The site on this DUF2188 domain-containing protein from Bradyrhizobium posed a problem of mixed chemistry. Its helices and strands offered nonpolar surface interspersed with hydroxyls and charges of both signs, so a binder had to cover the oily parts without stranding the polar ones.

Target sequence: MAEITHFIALSYDRTDGELVPGRQSKCASPAAAIEHAKHLWKTFGHAGAAAIVRTGHPETKTTVLRTYGMVPNDLKQEPPPAPPFQ

Starting nanobody, numbered sequentially rather than by an antibody scheme: EVQLVESGGGVVQPGGSLRLSCAASGSISDENIMAWYRQAPGKQRELVALITEAGQIFSADSVKGRFTISRVNAKDTVYLQMNSLRPEDTALYYCYMSLYQSGKLKEYWGQGTLVTVSS

In silico complex, binder last:
């Protein structure tokens, strides 16, 4: 019974009037995810960013910790596909 | 500085209930997150439940349906209602808070309160 909890920072950018999720970054803690999300929005200039916590075995559960800028209204139900973390 | 003061731990039989409390005091900004972690002997510390200031809640699958995290809006106090306790819930339970202070993101931990589930 292995439960894996991930703290993740997500970016969002506008494409054709829609917010499109970008890359997600795995972080070591809730605080790290919040800080990274802030940097994605403020420093790197993405339209929005979010820090989330996710657990995924066998079913993914996502909770939004903090948002910056523009994010989808239904963020907690539709996280982006899980690309390679980088 | 923030201080976290935990209470409510103890010894309980399987199937029993406990309510943990954690009061935060000090320089507390609005955008804070409070949580409960636990560490059982020989295991890594794990997140049990988390609640944002906006009321968003996360609970680990191992405690889903049995533990309920809540907070009091005005007083930066977080609770963990622990029902249907099992021996595997035996652990040292830590209160956690993260918040911005002076433009920096800070993390604070309580000293822990022991929960023992045993017949």
């Amino acid at each position: 019974m292995a439960e894996i909890t991930h703290f993740i920072a997500l970016s969002y950018d506008r494409t054709d009037g829609e917010l499109v999720p970008g890359r997600q970054s795995k972080c070591a803690s809730p605080a790290a995810a919040i800080e990274h999300a802030k940097h994605l929005w403020k420093t790197f200039g993405h339209a929005g960013a979010a820090a989330i916590v996710r657990t995924g075995h066998p079913e993914t559960k996502t909770t939004v910790l903090r948002t910056y800028g523009m994010v989808p209204n239904d963020l907690k139900q539709e996280p982006p596909p899980a690309p390679p973390f980088q | 500085e923030v201080q976290l003061v935990e209470s409510g731990g103890g010894v309980v039989q399987p199937g029993g209930s406990l309510r943990l409390s954690c009061a935060a005091s000090g320089s507390i900004s609005d955008e804070n997150i409070m949580a409960w972690y636990r560490q059982a002997p020989g295991k890594q510390r794990e997140l049990v439940a988390l609640i944002t200031e906006a009321g968003q809640i996360f609970s680990a699958d191992s405690v889903k349906g049995r533990f309920t995290i809540s907070r009091v809006n005005a007083k930066d106090t977080v609770y963990l209602q622990m029902n249907s306790l099992r021996p595997e819930d035996t652990a040292l339970y830590y209160c956690y808070m993260s918040l911005y202070q002076s433009g920096k993101l800070k993390e604070y931990w309580g000293q822990g309160t022991l929960v023992t589930v045993s017949s």

All structures and outcomes here were computed, so every statement about binding is a prediction from a modelled interface. Each candidate was made from the baseline, the best design up to that point.

## Candidate 1: N32D

The N32D variant was predicted to bind more tightly than the starting design, and became the baseline. In CDR1, N32 had made no steady contact, whereas D32 formed a salt bridge with target R66, displacing binder E31 from that role. The binder's Y96 also gained a hydrogen bond to the target's A31 backbone. Position 32 was probably the better place from which to meet the arginine.

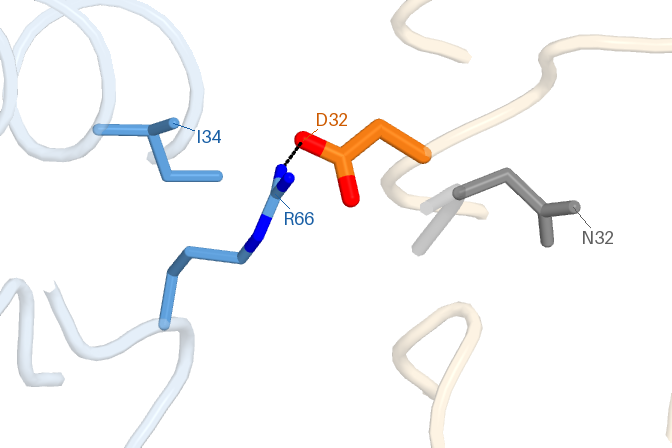
N32D beside target I34 and R66, with the old side chain gray, the new one orange and target residues blue. Dashes in these pictures mark polar contacts in a single prediction; the text goes by what most predictions agree on, which may be fewer bonds.

## Candidate 2: L50I/Y100M

With L50I/Y100M, predicted affinity worsened. In CDR2, isoleucine kept leucine's contact with target L65 but lost P30. In CDR3, methionine could not reproduce tyrosine's hydrogen bond to target R66. Either loss might have mattered.

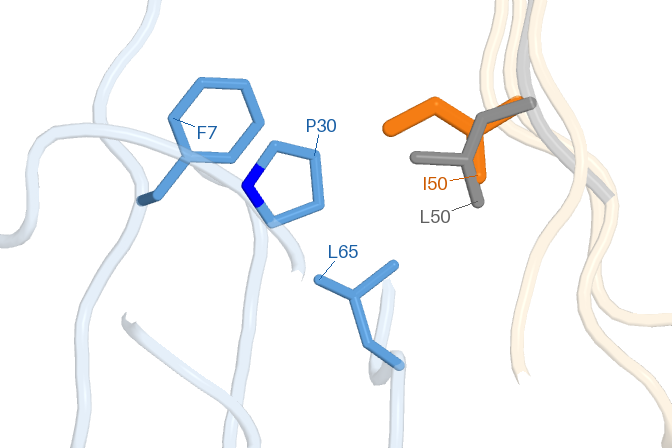
L50I with target F7, P30 and L65.

## Candidate 3: F58A/Y100H

Owing to F58A/Y100H, the modelled complex strengthened greatly, and both mutations were carried forward. In CDR2, F58 had rested on target V53 and T63; alanine reached only T63. Histidine merely grazed target R66, so the tyrosine's hydrogen bond was dispensable here. Binder L47 shifted from target F7 to T5, and binder D61 and L105 gained hydrogen bonds involving backbone atoms. Smaller side chains may have let the surfaces settle together, though neither mutation was tested alone.

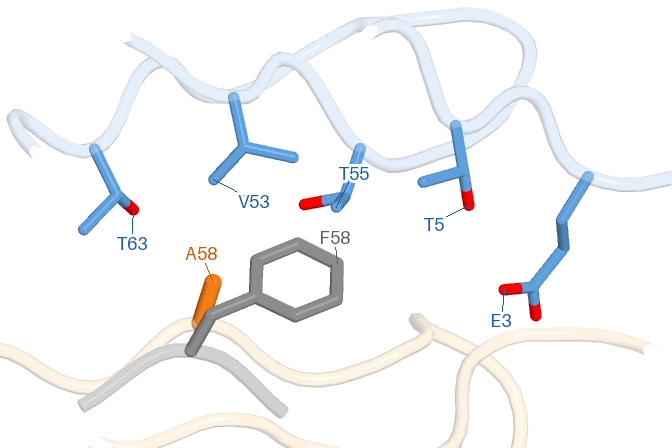
F58A with target T5, V53, T55 and T63.

## Candidate 4: Q56T/A58Q/S59G

The Q56T/A58Q/S59G variant was predicted to bind far less tightly than the baseline. All three CDR2 positions gained contacts: T56 lay against target T63, Q58 hydrogen-bonded to target T55 and T63, and the G59 backbone bonded to target K61. Binder D61 exchanged its bond to the target's H57 backbone for a salt bridge with K61. These contacts did not explain the decline, although burying polar groups can cost more than their new bonds repay.

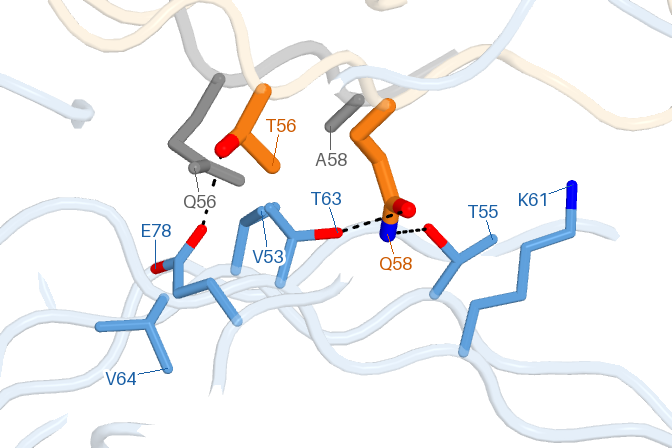
A58Q and Q56T with target V53, T55, T63 and V64.

## Candidate 5: D32P/A58V

Predicted affinity fell sharply with D32P/A58V. Proline gave up the salt bridge to target R66. Valine reached target V53 and T55 as well as T63, but binder L50 and T52 both came away from target L65. The missing charge and the added bulk were each plausible causes.

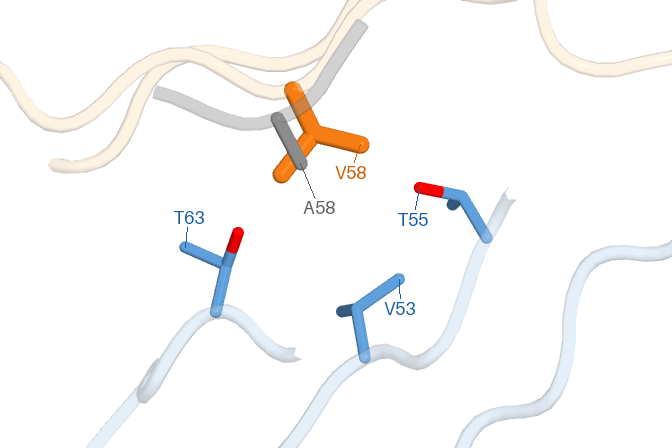
A58V with target V53, T55 and T63.

## Candidate 6: D32L/L105K

D32L/L105K greatly weakened the modelled complex, and no reliable binding arrangement emerged. Leucine removed the charge that had paired with target R66. Lysine put a charge where CDR3's L105 had covered target A31, I34 and E35. Both probably suited their surroundings less well.

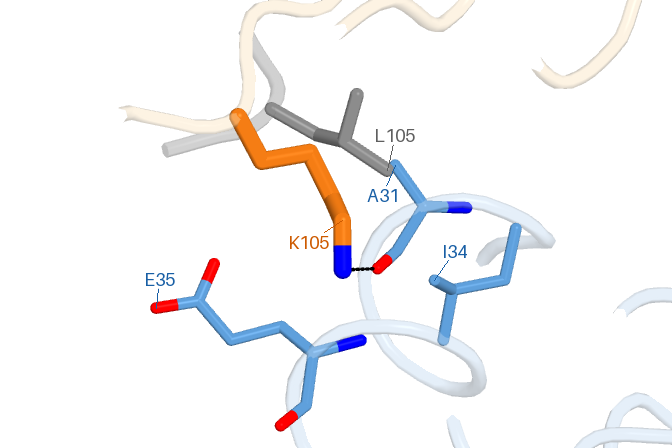
L105K with target A31, I34 and E35.

## Candidate 7: I57L

The I57L variant was expected to bind less tightly than the baseline. In CDR2, I57 had only brushed target T63, while L57 made a backbone hydrogen bond to it. That gain left the result unexplained; isoleucine's β-branching may have better supported the binder's local shape.

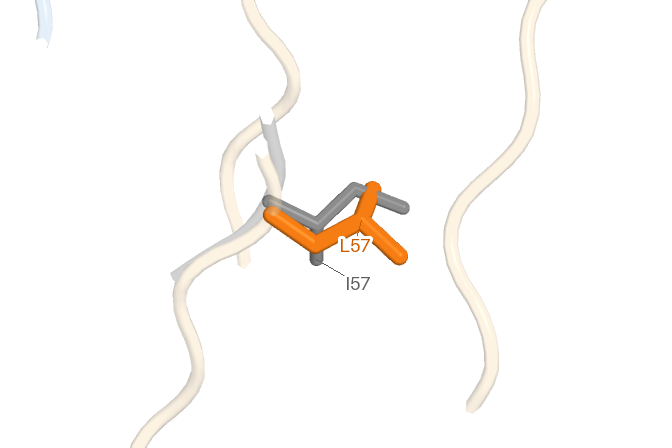
I57L, with no target residue close enough to be drawn.

## Candidate 8: I33M/A58R/S59P

With I33M/A58R/S59P, predicted affinity worsened greatly, and the model could not place the binder with confidence. In CDR1, I33 had rested on target P30 and I34, while A58 had touched target T63 and S59 had skimmed T55. Flexible methionine, bulky arginine or backbone-restricting proline could each have upset that fit.

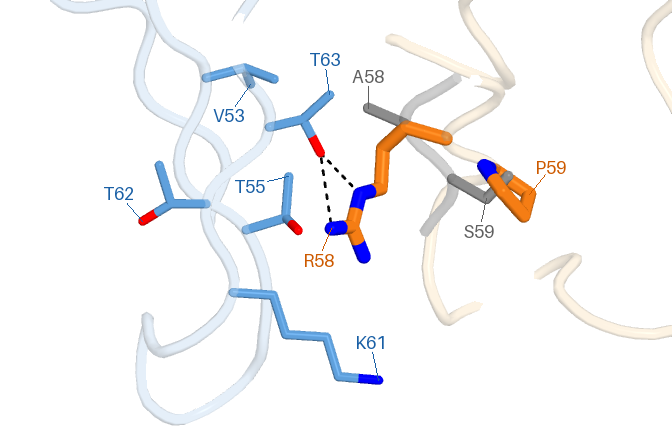
A58R and S59P with target V53, T55, K61 and T63.

## Candidate 9: I33L/G103D

Owing to I33L/G103D, the modelled complex weakened. Leucine kept target P30 but traded I34 for L65. In CDR3, G103 had lain at the fringe of target K38, and aspartate approached both K38 and E35 without forming a salt bridge. Repulsion from E35 or lost glycine flexibility may have contributed.

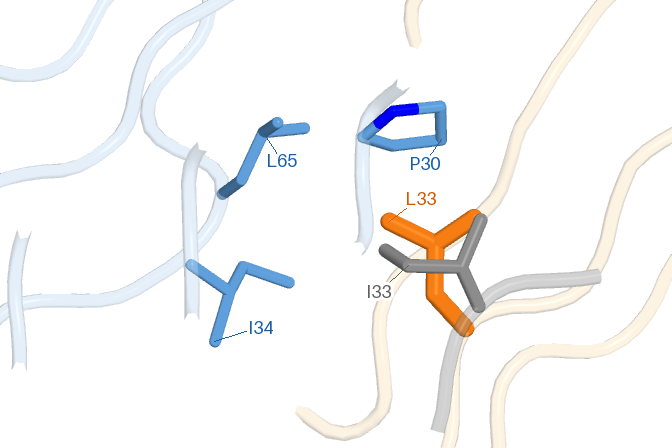
I33L with target P30, I34 and L65.

## Candidate 10: I33V/I57F

The I33V/I57F variant was predicted to bind much less tightly than the baseline. The shorter valine held target P30 but lost I34. Phenylalanine, like isoleucine, barely reached target T63, and only skirted K61. The earlier decline with I57L cast suspicion on position 57.

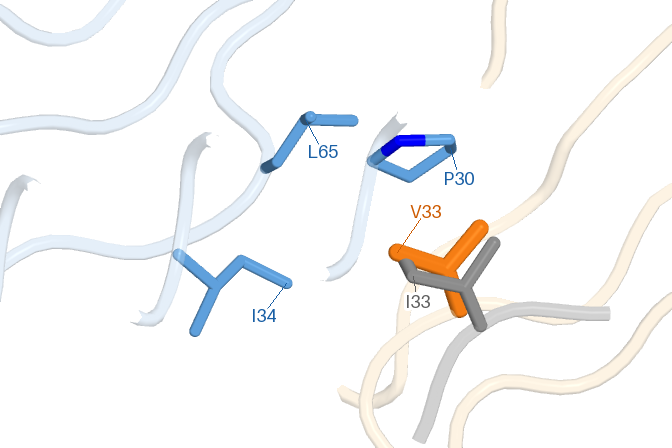
I33V with target P30, I34 and L65.

## Candidate 11: Q56R/K106G/E107D

Predicted affinity improved with Q56R/K106G/E107D, which became the baseline. Q56 had only grazed target T63 and V64; arginine lay against V64 and P79 and hydrogen-bonded to the Q77 backbone, using both its hydrocarbon stem and its polar tip. In CDR3, glycine replaced a lysine with no steady contact, and D107 kept glutamate's hydrogen bond to target S29 while leaving A31. Binder S98 now met target A31, and binder I33 reached target L65. Arginine offered the clearest explanation, but its share was not isolated.

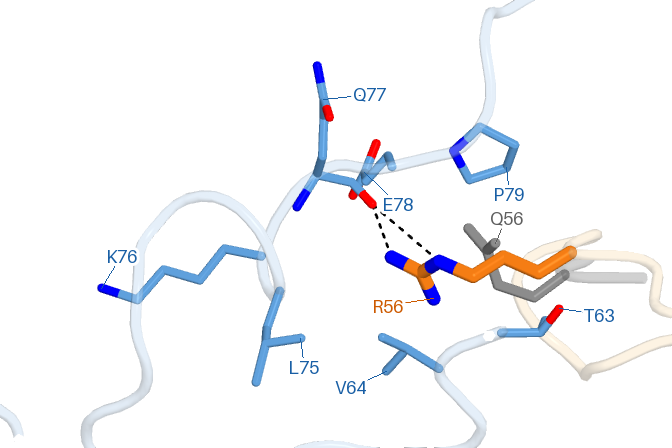
Q56R with target V64, Q77, E78 and P79.

## Candidate 12: I33V/S98A/S102R

After I33V/S98A/S102R, the modelled complex was about as strong as before, and the baseline was retained. Valine kept target P30 but lost I34 and L65. In CDR3, alanine touched target A31 as serine had, and position 102 found no steady partner with either side chain.

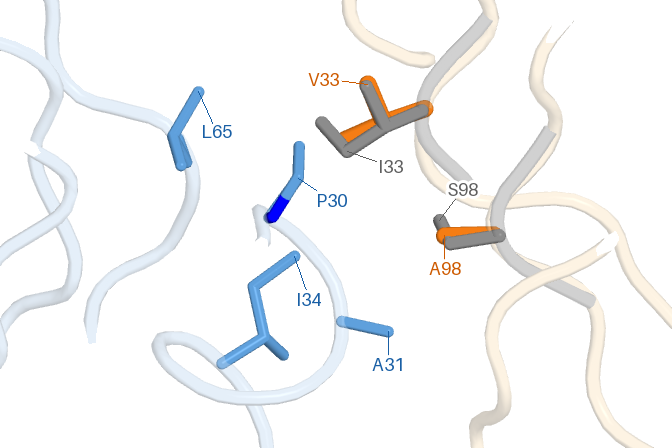
I33V and S98A with target P30, A31, I34 and L65.

## Candidate 13: T52I

The T52I variant was predicted to bind far less tightly than the baseline. Both side chains met target L65, but with isoleucine in this CDR2 position, binder D32 lost its salt bridge to target R66 and binder R56 left target V64. Replacing a hydroxyl with a larger nonpolar group apparently disturbed the neighbouring contacts.

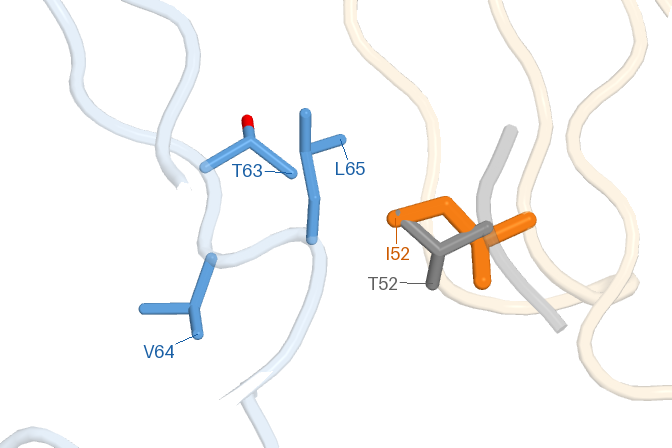
T52I with target T63, V64 and L65.

## Candidate 14: G55L/D107I

With G55L/D107I, predicted affinity dropped steeply, leaving no dependable model of the complex. In CDR2, G55 had sat just by target P79, where leucine may have crowded the loop. Isoleucine could not replace D107's side-chain hydrogen bonding to target S29.

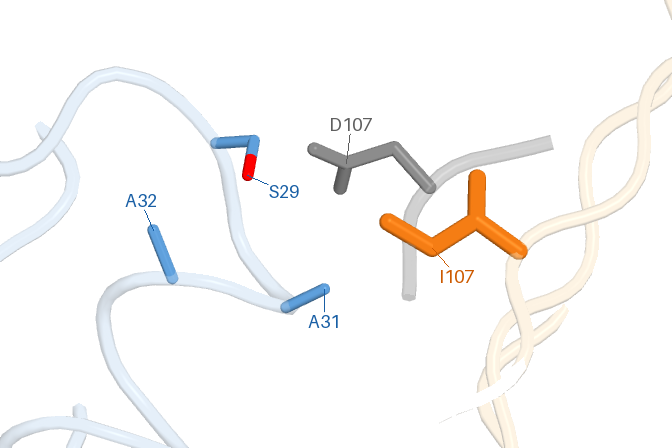
D107I with target S29, A31 and A32.

## Candidate 15: D32Y/R56Y/Y96Q

Owing to D32Y/R56Y/Y96Q, the modelled complex weakened greatly and its geometry became uncertain. The mutations removed the acid paired with target R66, the arginine spanning target V64, Q77 and P79, and the CDR3 tyrosine that covered target P30 and bonded to A31. Their separate costs could not be resolved.

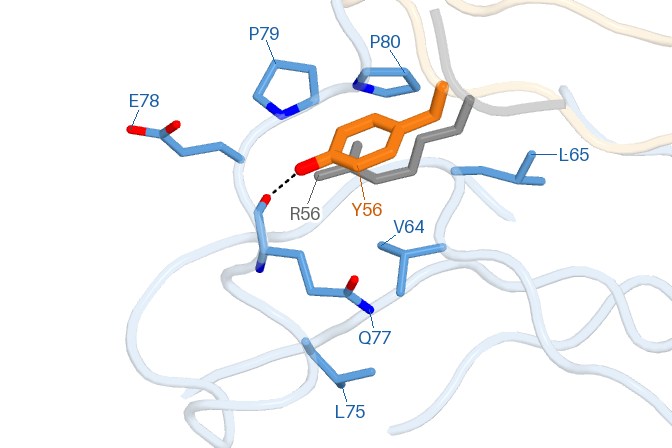
R56Y with target V64, Q77, E78 and P79.

## Candidate 16: I33V/E53D/A54E

The I33V/E53D/A54E variant was predicted to bind about as tightly as the baseline, which was kept. Valine again touched only target P30. In CDR2, neither acid at 53 had a steady partner, and E54 lost alanine's glancing contact with target P79. Both positions probably faced mostly solvent.

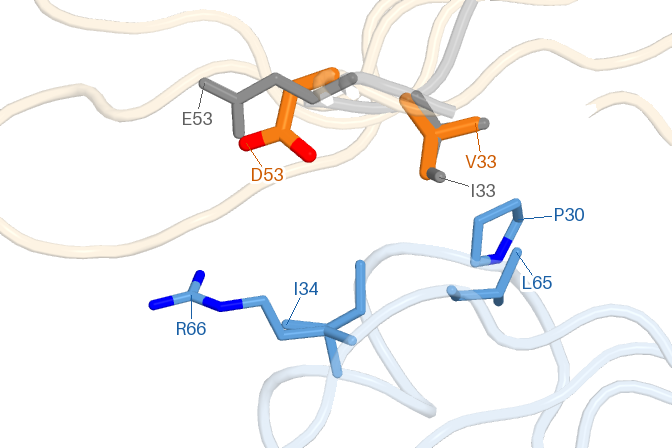
I33V and E53D with target P30, I34, L65 and R66.

## Candidate 17: I33V

Predicted affinity was maintained with I33V alone, and the baseline stood. Valine kept target P30 and surrendered I34 and L65, so those contacts seemed to contribute little. This further implicated I57F in candidate 10, although that candidate had a different baseline.

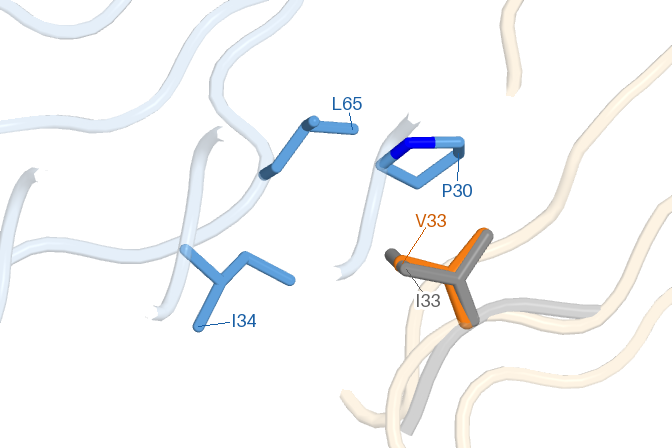
I33V with target P30, I34 and L65.

## Candidate 18: I33V/A54E/Q101V

I33V/A54E/Q101V left the modelled complex about as strong as before and was not adopted. V33 touched only target P30, E54 left target P79, and neither glutamine nor valine at CDR3 position 101 made steady contact. Binder S98 gained a hydrogen bond to the target's A31 backbone while binder L105 lost one to target E35, perhaps an even exchange.

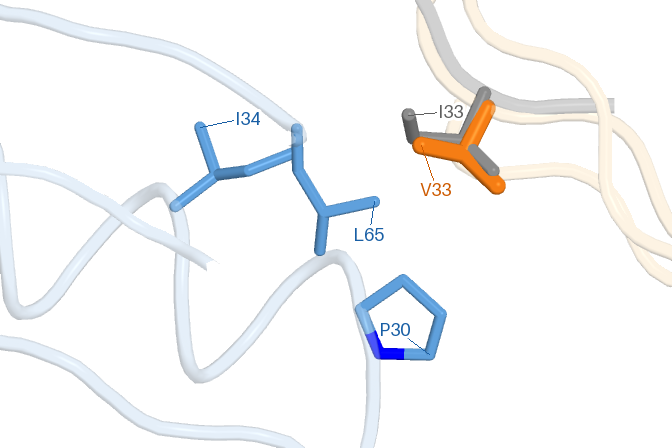
I33V with target P30, I34 and L65.

## What the predictions favored

The best design was candidate 11, which carried N32D/Q56R/F58A/Y100H/K106G/E107D. Its interface was modelled with confidence, and it was predicted to bind far more tightly than the start.

Final sequence: EVQLVESGGGVVQPGGSLRLSCAASGSISDEDIMAWYRQAPGKQRELVALITEAGRIASADSVKGRFTISRVNAKDTVYLQMNSLRPEDTALYYCYMSLHQSGKLGDYWGQGTLVTVSS

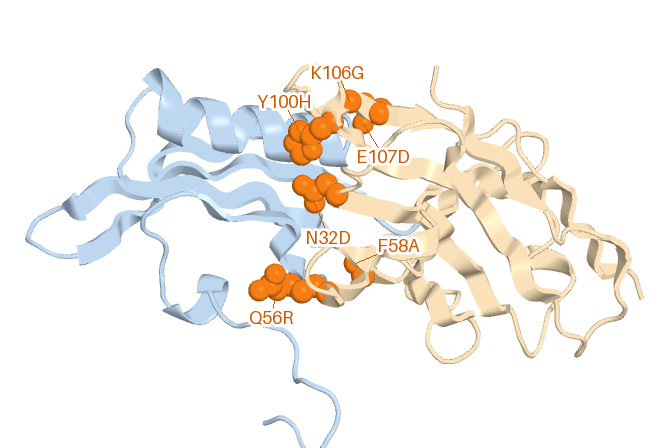
The final complex, with the target pale blue, the binder pale orange and side chains that differ from the start as orange spheres.

The predictions favored an acid at binder position 32 to meet target R66. Along the target's P30–E35 helix, they favored nonpolar cover from isoleucine or valine at 33, tyrosine at 96 and leucine at 105, with an acid at 107 bonding to nearby target S29. Binder L50 and a compact T52 covered target L65, alanine at 58 faced target T63, and arginine at 56 reached target V64, Q77 and P79. Several of these preferences rested only on combined mutations.

Binder positions 53, 54, 101 and 102 tolerated the changes tried. The clearest mutations to avoid were T52I and I57L, each unfavorable alone. Every candidate that removed D32 or enlarged A58 also fared far worse, though always with other changes present. On this target, the predictions favored a well-placed charge and compact side chains against the strands over bulk that merely added contacts.